# Sixteen mutants of a minibinder against a Marininema N-acetyltransferase, compared one by one

The target is a protein N-acetyltransferase of the RimJ/RimL family from Marininema.

Target sequence: MEDQAIHQESKQQFTIRKLKPTDAAAYREIRLRSLREHPEAFASDVEDSEAYNEDLSRFADQLQERPGQFLLGAIAQDGLLKGIAGLVQYDKKKLMHKGMLWGMYVAPEIRGHGMGRRLVDSVIEEARQIANLEQIYLCVVSDNHVAKGLYERIGFTTFGREPHAMKLGGQYLDEEHMVLFL

Starting minibinder: MRELTREELEELKEVLKEFFGSAWPKALLWILSGGEAMELSSANAELWFLARSAYFDWRERYERRQ

Computed backbone of the complex, before any changes:
Amino acid sequence: MEDQAIHQESKQQFTIRKLKPTDAAAYREIRLRSLREHPEAFASDVEDSEAYNEDLSRFADQLQERPGQFLLGAIAQDGLLKGIAGLVQYDKKKLMHKGMLWGMYVAPEIRGHGMGRRLVDSVIEEARQIANLEQIYLCVVSDNHVAKGLYERIGFTTFGREPHAMKLGGQYLDEEHMVLFL
Amino acid sequence: MRELTREELEELKEVLKEFFGSAWPKALLWILSGGEAMELSSANAELWFLARSAYFDWRERYERRQ
Repeated sequence: MEDQAIHQESKQQFTIRKLKPTDAAAYREIRLRSLREHPEAFASDVEDSEAYNEDLSRFADQLQERPGQFLLGAIAQDGLLKGIAGLVQYDKKKLMHKGMLWGMYVAPEIRGHGMGRRLVDSVIEEARQIANLEQIYLCVVSDNHVAKGLYERIGFTTFGREPHAMKLGGQYLDEEHMVLFL
Repeated sequence: MRELTREELEELKEVLKEFFGSAWPKALLWILSGGEAMELSSANAELWFLARSAYFDWRERYERRQ
């Protein structure tokens, strides 16, 4: 062998970027996957969601560039969308200093490679470019120690806990309310 | 968000009924209040994003017709 191509253990290589309307099909697919895996983290209007989920143009509309909101996607080396995270700002003048991080999902096959941290860091970096935005809220189920730990290490702090925030399958789930000041 | 005329409001309501079904009055309330009427939760953040997206899409289409 003339060359020893040492394939170093490939670092997890992914690109984080804003999703665009042309990403609608991939976005729809990862949203449906995340809903199946984590129904507690999503809106519960199933009959409207079913009709909505069959109409790709409605997913594309979500990905239009709009002030004060975006969705980021983590694109793996194979071109597949493997993670998402979104941000949405409040619109009223007295409230537009606030935004909400939502829709955080990392596919199981790439968990443990730092993609969750990179996604949230990227949301924060993009949020700093939004006019008037000064703080980001998020909610996380209290028992999700992995996600809560990640947010705490990034600098989010808990400011509230809603007991019995959701009732799902006969179980009550509490939600932590967390904030990061930009 | 700017104040809507009565005609704009009625048109937006029809869009929200199609998009949100039975949740349309909540979506409208959040749009009109700029999110103020929304309790903080994971589920509501998603709905706010969706409602806000529907509003901007409607507004752009409406303004193009003017």

Nothing here was measured in a lab: the structures are computed, and each effect was called from how a structure prediction model scored the interface.

## 1. Ser53→Asp

This mutation on the binder's long third helix cut predicted affinity drastically. Ser53 had hydrogen-bonded to the target's Gln69. With Asp there, the model no longer settled on a docked arrangement, so there are no new contacts to read. A likely reason is charge: the target's Asp61 is nearby, and a second acid would be repelled. The starting design remained the incumbent.

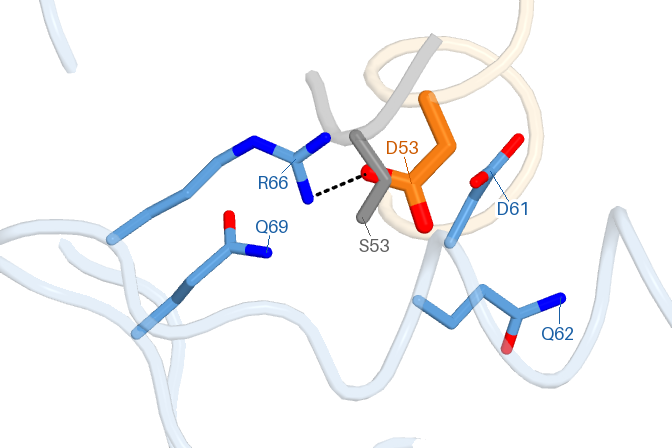
Close-up of Ser53→Asp, with the old side chain in gray, the new one in orange and the target's Asp61, Gln62, Arg66 and Gln69 in blue. Only one of the repeated predictions is pictured each time, with dashes for its possible hydrogen bonds; the text goes by what most predictions agree on, which may be fewer bonds.

## 2. Glu18→Gln + Gly35→Lys

Together these mutations made predicted affinity collapse. Glu18, on the first helix, had formed a salt bridge with the target's Arg58, while Gly35, in a loop, only brushed Tyr90 and Leu95. The mutant gave no reliable docking. Gln is neutral and cannot replace the salt bridge, which may be part of the problem, but the pair was never separated. The incumbent stood.

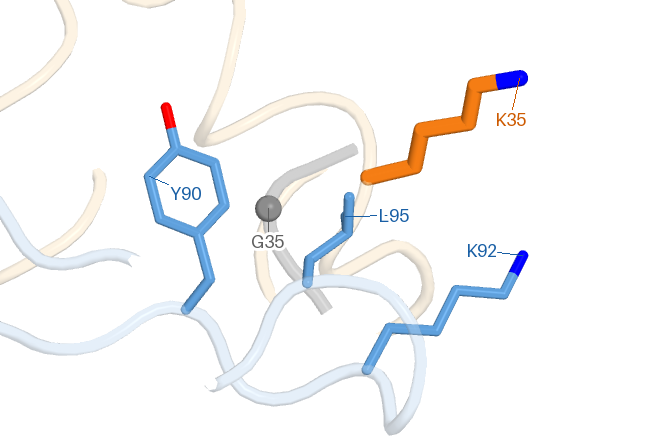
Close-up of Gly35→Lys, laid onto the earlier design's pose, with the target's Tyr90, Lys92 and Leu95.

## 3. Ala45→Tyr

Predicted affinity hardly moved with this third-helix mutation. Ala45 had packed against the target's Met100 and Trp102. Tyr45 kept Met100, gave up Trp102 and reached Tyr137, Leu138 and Cys139. Meanwhile the binder's Leu40 lost its contacts with Met100, Tyr137 and Cys139. The larger ring probably took over surface that Leu40 had been using, an exchange more than a gain. The mutation was not carried forward.

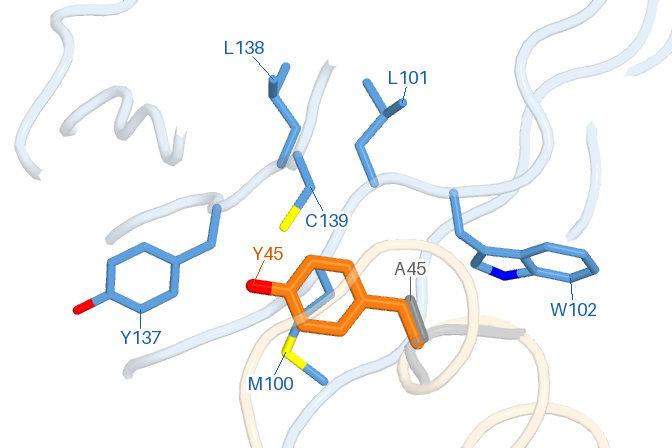
Close-up of Ala45→Tyr, with the target's Met100, Leu101, Trp102, Tyr137, Leu138 and Cys139.

## 4. Glu36→Leu

Predicted affinity fell clearly. In its loop, Glu36 had packed on the target's Lys92 and Leu95 and formed a salt bridge with Lys92. Leu36 kept only the Leu95 contact. Greasy Leu suits Leu95 but has no charge to offer Lys92, which plausibly explains the loss. The salt bridge between the binder's Glu18 and the target's Arg58 also disappeared. The incumbent kept Glu36.

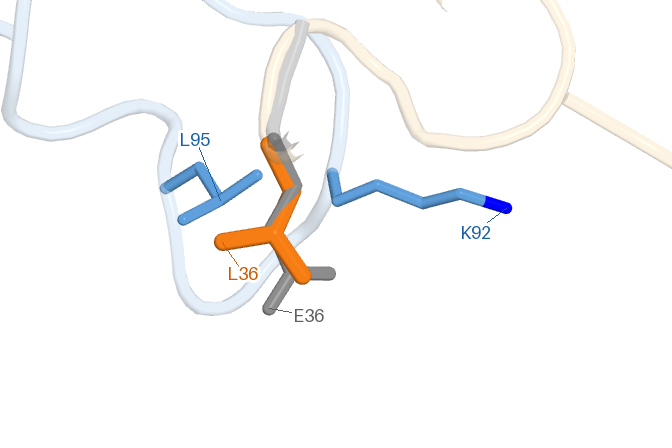
Close-up of Glu36→Leu, with the target's Lys92 and Leu95.

## 5. Ala23→Arg + Ser33→Tyr + Glu46→Leu

With all three mutations, predicted affinity dropped severely. Ala23 and Ser33, both on the short second helix, had only grazed the target, near Asp45 and Asp48 and near Lys92 respectively. Glu46, on the third helix, did more: a salt bridge with Arg31 and packing on Phe42 and Trp102. No dependable pose emerged for the mutant. Leu cannot pair with Arg31, so losing Glu46 is a reasonable suspect, though the trio leaves this unproven. None was kept.

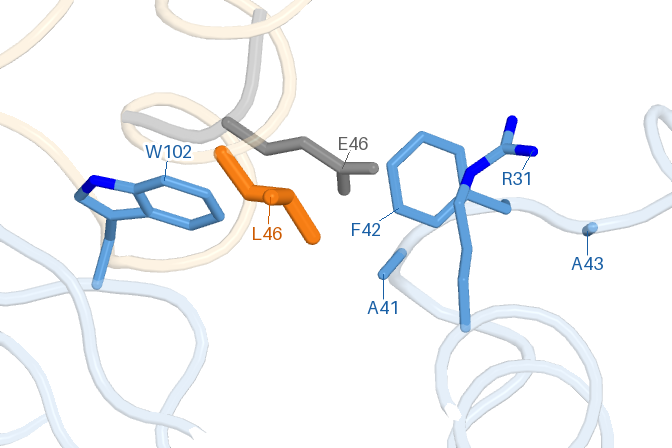
Close-up of Glu46→Leu, with the target's Arg31, Ala41, Phe42, Ala43 and Trp102.

## 6. Ala23→Val

There was no real change in predicted affinity. Ala23 had sat loosely beside the target's Asp45 and Asp48, and Val23 sat just as loosely beside Asp45 alone. A slightly larger nonpolar side chain with so little contact probably has little to win or lose. The incumbent stayed as it was, with Ala23.

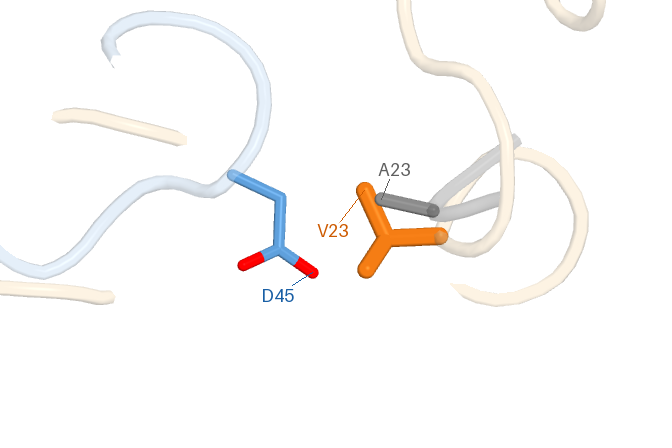
Close-up of Ala23→Val, with the target's Asp45.

## 7. Ser41→Ala

Predicted affinity went down, and plainly so, for a very small mutation. Residue 41 lies in the loop before the third helix and, as Ser or Ala, lightly touched the target's Met100, Cys139 and Glu175. The differences were in its neighbors: the binder's Met38 lost its packing on Met100, and Ser42 lost its hydrogen bond to the backbone of Cys139. Why removing one hydroxyl would cause this is not clear from the contacts. Ser41 was retained.

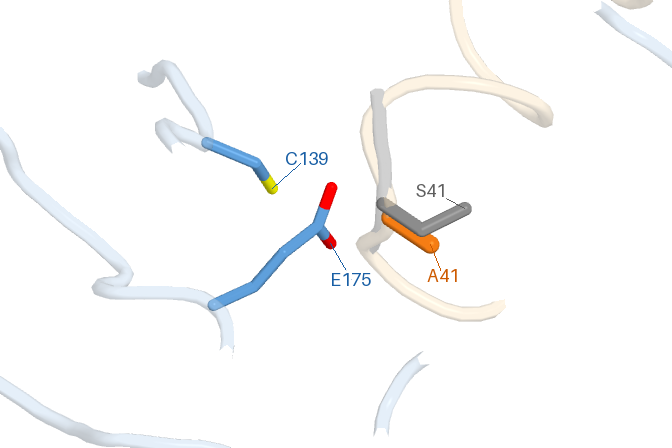
Close-up of Ser41→Ala, with the target's Cys139 and Glu175.

## 8. Trp48→His + Arg61→Phe

A steep fall in predicted affinity followed this pair. Trp48, on the third helix, had packed on the target's Val88 and Asp91 and hydrogen-bonded to the backbone of Gln89. His48 kept only Val88. Residue 61 had no steady target contact before or after. His is smaller and more polar than Trp, so it probably covers this patch less well, but Phe61 cannot be cleared of blame. Neither mutation was adopted.

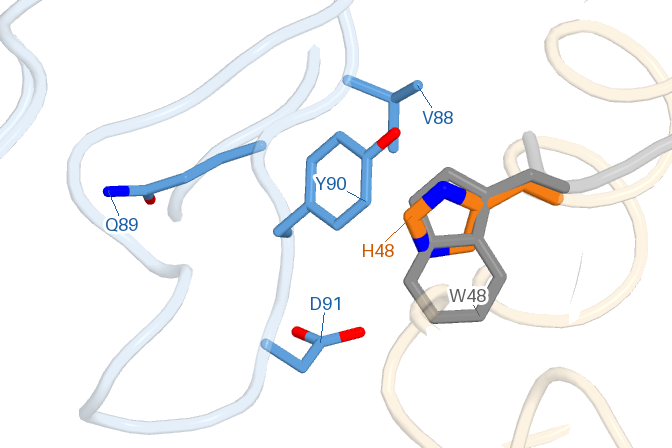
Close-up of Trp48→His, with the target's Val88, Gln89, Tyr90 and Asp91.

## 9. Glu39→Lys + Leu40→Pro + Asp57→Ser

Predicted affinity rose clearly, and this mutant became the incumbent with all three mutations. In the loop, Glu39 had faced the like charge of the target's Glu162, whereas Lys39 formed a salt bridge with it. On the third helix, Asp57 had sat near the target's Asp61, while Ser57 hydrogen-bonded to Arg66. Pro40 kept Met100 but lost Leu40's contacts with Tyr137, Cys139, Phe159 and His177. Relief of two acid-acid clashes is the likeliest explanation, though the three were not tested apart.

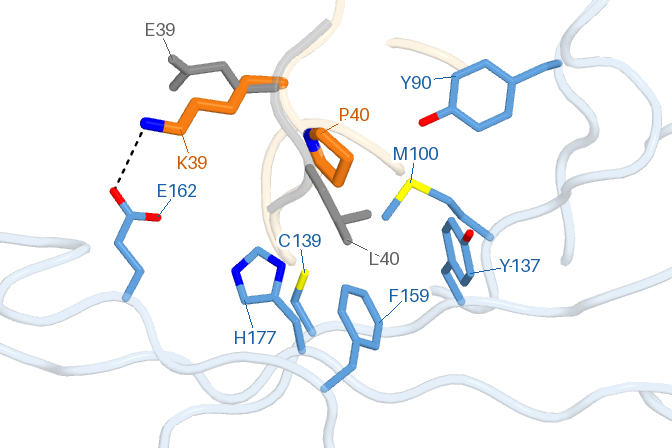
Close-up of Leu40→Pro and Glu39→Lys, with the target's Tyr90, Met100, Tyr137, Cys139, Phe159, Glu162 and His177.

## 10. Glu36→Gln + Phe49→Trp + Arg52→His

This combination lowered predicted affinity by a large margin. Gln36 kept Leu95 but lost the salt bridge with the target's Lys92. Trp49 held most of Phe49's packing and added a hydrogen bond to Gln62, but lost Val88. His52 kept its hydrogen bond to Gln69 while losing Arg52's salt bridge with Asp91 and hydrogen bond to the backbone of Pro67. Two lost charge pairs probably hurt, but the share of each mutation is unknown. The incumbent from mutant 9 held.

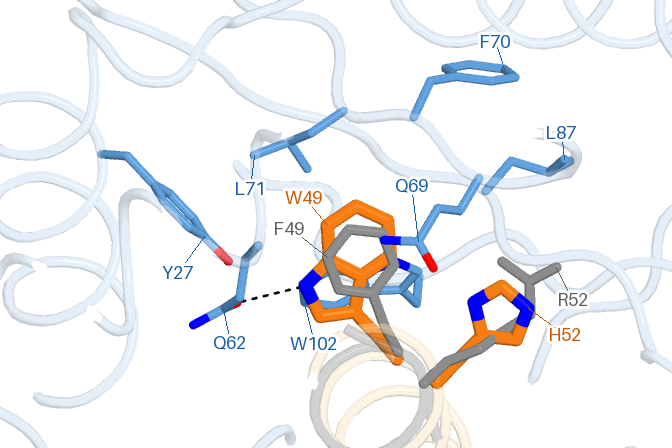
Close-up of Phe49→Trp and Arg52→His, with the target's Tyr27, Gln62, Gln69, Phe70, Leu71, Leu87 and Trp102.

## 11. Phe19→Arg

Predicted affinity stayed about level. On the first helix, Phe19 had packed on the target's Arg58. Arg19 placed a like charge near Arg58 but formed a salt bridge with Asp61. Those two effects may roughly cancel. On its own, the mutation did not replace the incumbent.

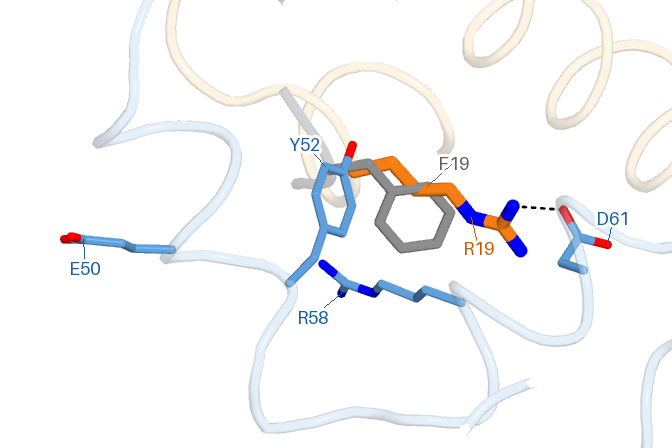
Close-up of Phe19→Arg, with the target's Glu50, Tyr52, Arg58 and Asp61.

## 12. Phe19→Arg + Trp48→Tyr

Here predicted affinity improved clearly, and both mutations entered the incumbent. Arg19 behaved as it had alone. Tyr48 still packed on the target's Val88, and it exchanged Trp48's hydrogen bond to the Gln89 backbone for hydrogen bonds to Asp91, both side chain and backbone. Since Arg19 by itself changed little, the gain points to Tyr48, at least alongside Arg19. An aromatic ring carrying a hydroxyl plausibly suits a spot with both Val88 and Asp91.

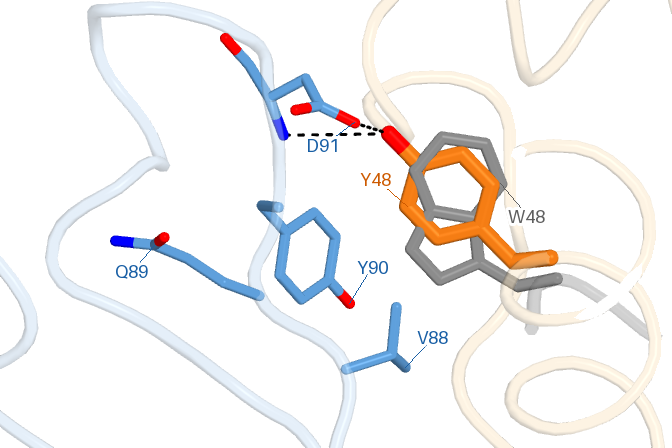
Close-up of Trp48→Tyr, with the target's Val88, Gln89, Tyr90 and Asp91.

## 13. Gly34→Arg + Phe49→Ile + Leu50→Asn

Predicted affinity sank heavily. Arg34 preserved the loop's backbone hydrogen bonds with the target's Asp91 and Lys92 and packed on both. Asn50 still touched Gln62 and gained hydrogen bonds to Gln62 and Tyr52. Ile49, however, lost Phe49's contacts with Gln62, Phe70 and Leu71. The smaller, non-aromatic side chain probably fills that area poorly, though three mutations came together. The incumbent was unchanged.

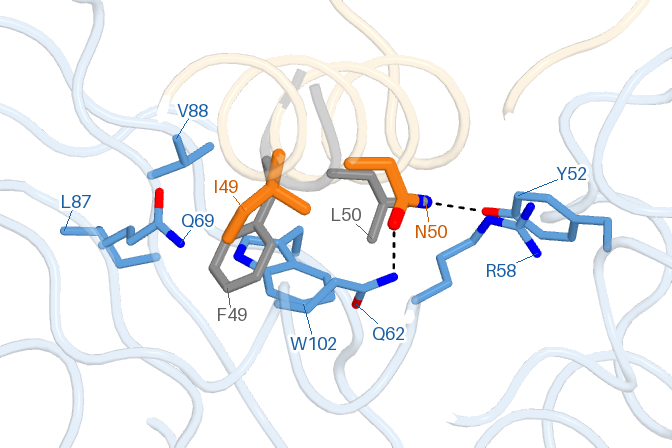
Close-up of Phe49→Ile and Leu50→Asn, with the target's Tyr52, Arg58, Gln62, Gln69, Leu87, Val88 and Trp102.

## 14. Trp30→Tyr

Predicted affinity climbed clearly, and Tyr30 joined the incumbent. Yet residue 30, on the second helix, had no steady contact with the target as either Trp or Tyr. The one change noted was that the binder's Tyr48 now packed on the target's Tyr90. That is too little to explain the gain, and any effect of residue 30 would have to be indirect.

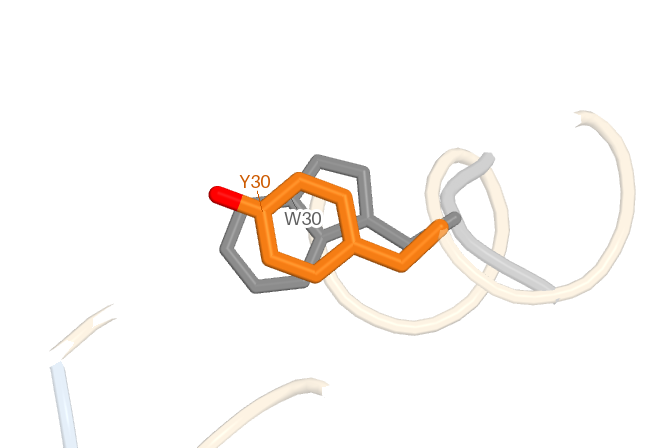
Close-up of Trp30→Tyr, with no target residue close enough to be drawn.

## 15. Ala45→Val + Tyr48→Asn + Phe49→Val

These third-helix mutations sent predicted affinity down sharply. Val45 kept the target's Met100 but lost Trp102. Asn48 merely grazed Val88, losing Tyr48's packing on Tyr90 and its hydrogen bonds to Asp91. Val49 retained Val88 and Trp102 but lost Gln69, Phe70 and Leu71. Losing two aromatic rings at once is the probable cause, although no single mutation can be singled out. The incumbent was not altered.

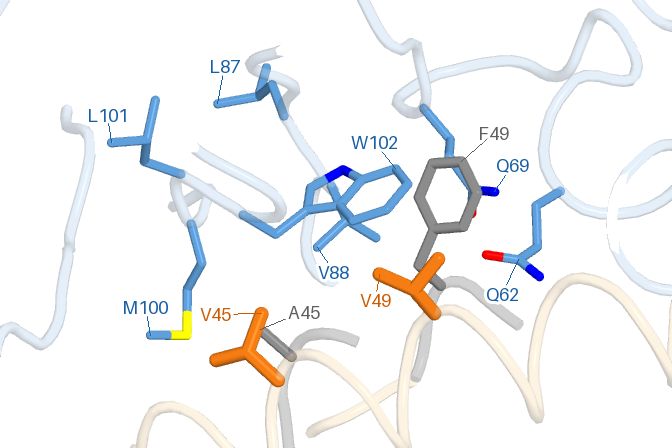
Close-up of Phe49→Val and Ala45→Val, with the target's Gln62, Gln69, Leu87, Val88, Met100, Leu101 and Trp102.

## 16. Met38→Val + Ser57→Asn

The pair brought a clear drop in predicted affinity. In the loop, Val38 kept the target's Met100 but lost Tyr90, as might be expected of a shorter side chain. On the third helix, Ser57 had hydrogen-bonded to Asp61 and Arg66, while Asn57 only skimmed them. Which mutation mattered more is open. Met38 and Ser57 stayed.

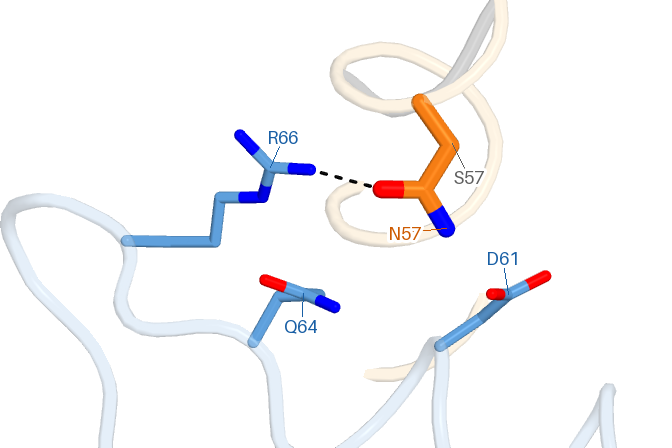
Close-up of Ser57→Asn, with the target's Asp61, Gln64 and Arg66.

## The best design and what this target wants

The overall best is mutant 14, which carries Phe19→Arg, Trp30→Tyr, Glu39→Lys, Leu40→Pro, Trp48→Tyr and Asp57→Ser. Its predicted affinity is far above that of the starting design.

Final sequence: MRELTREELEELKEVLKERFGSAWPKALLYILSGGEAMKPSSANAELYFLARSAYFSWRERYERRQ

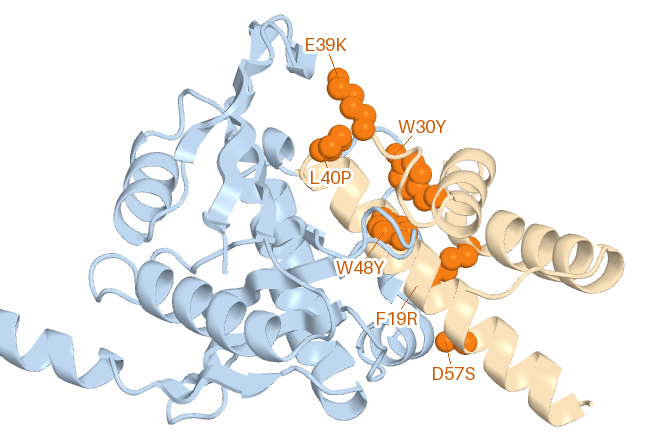
The whole final complex, target pale blue and binder pale orange, with the side chains that differ from the start as orange spheres.

The predictions favor a third helix that carries most of the interface. Position 49 wants Phe, packed among the target's Phe70, Leu71, Val88 and Trp102; Trp, Ile and Val all appeared in mutants that fell sharply, though always with other mutations. Position 48 wants a large aromatic residue, and Tyr, which also hydrogen-bonds to Asp91, did better than Trp. Position 53 wants small, neutral Ser, and Asp there is best avoided.

Charge should complement the target. Glu36 opposite Lys92 has the firmest support, since Leu alone was worse. Glu18 with Arg58, Glu46 with Arg31, and Arg52 with Asp91 look worth keeping, but were only disturbed in combinations. Near Glu162 and Asp61, the predictions favor Lys39 and Ser57 over acids, with the caveat that these arrived together with Pro40.

Some positions are more forgiving. Residue 19 accepted Phe or Arg, residue 23 Ala or Val, and residue 45 Ala or Tyr. In the loop, Ser41 is better left alone, and Met38 probably is too. Tyr30 is favored without any contact that says why.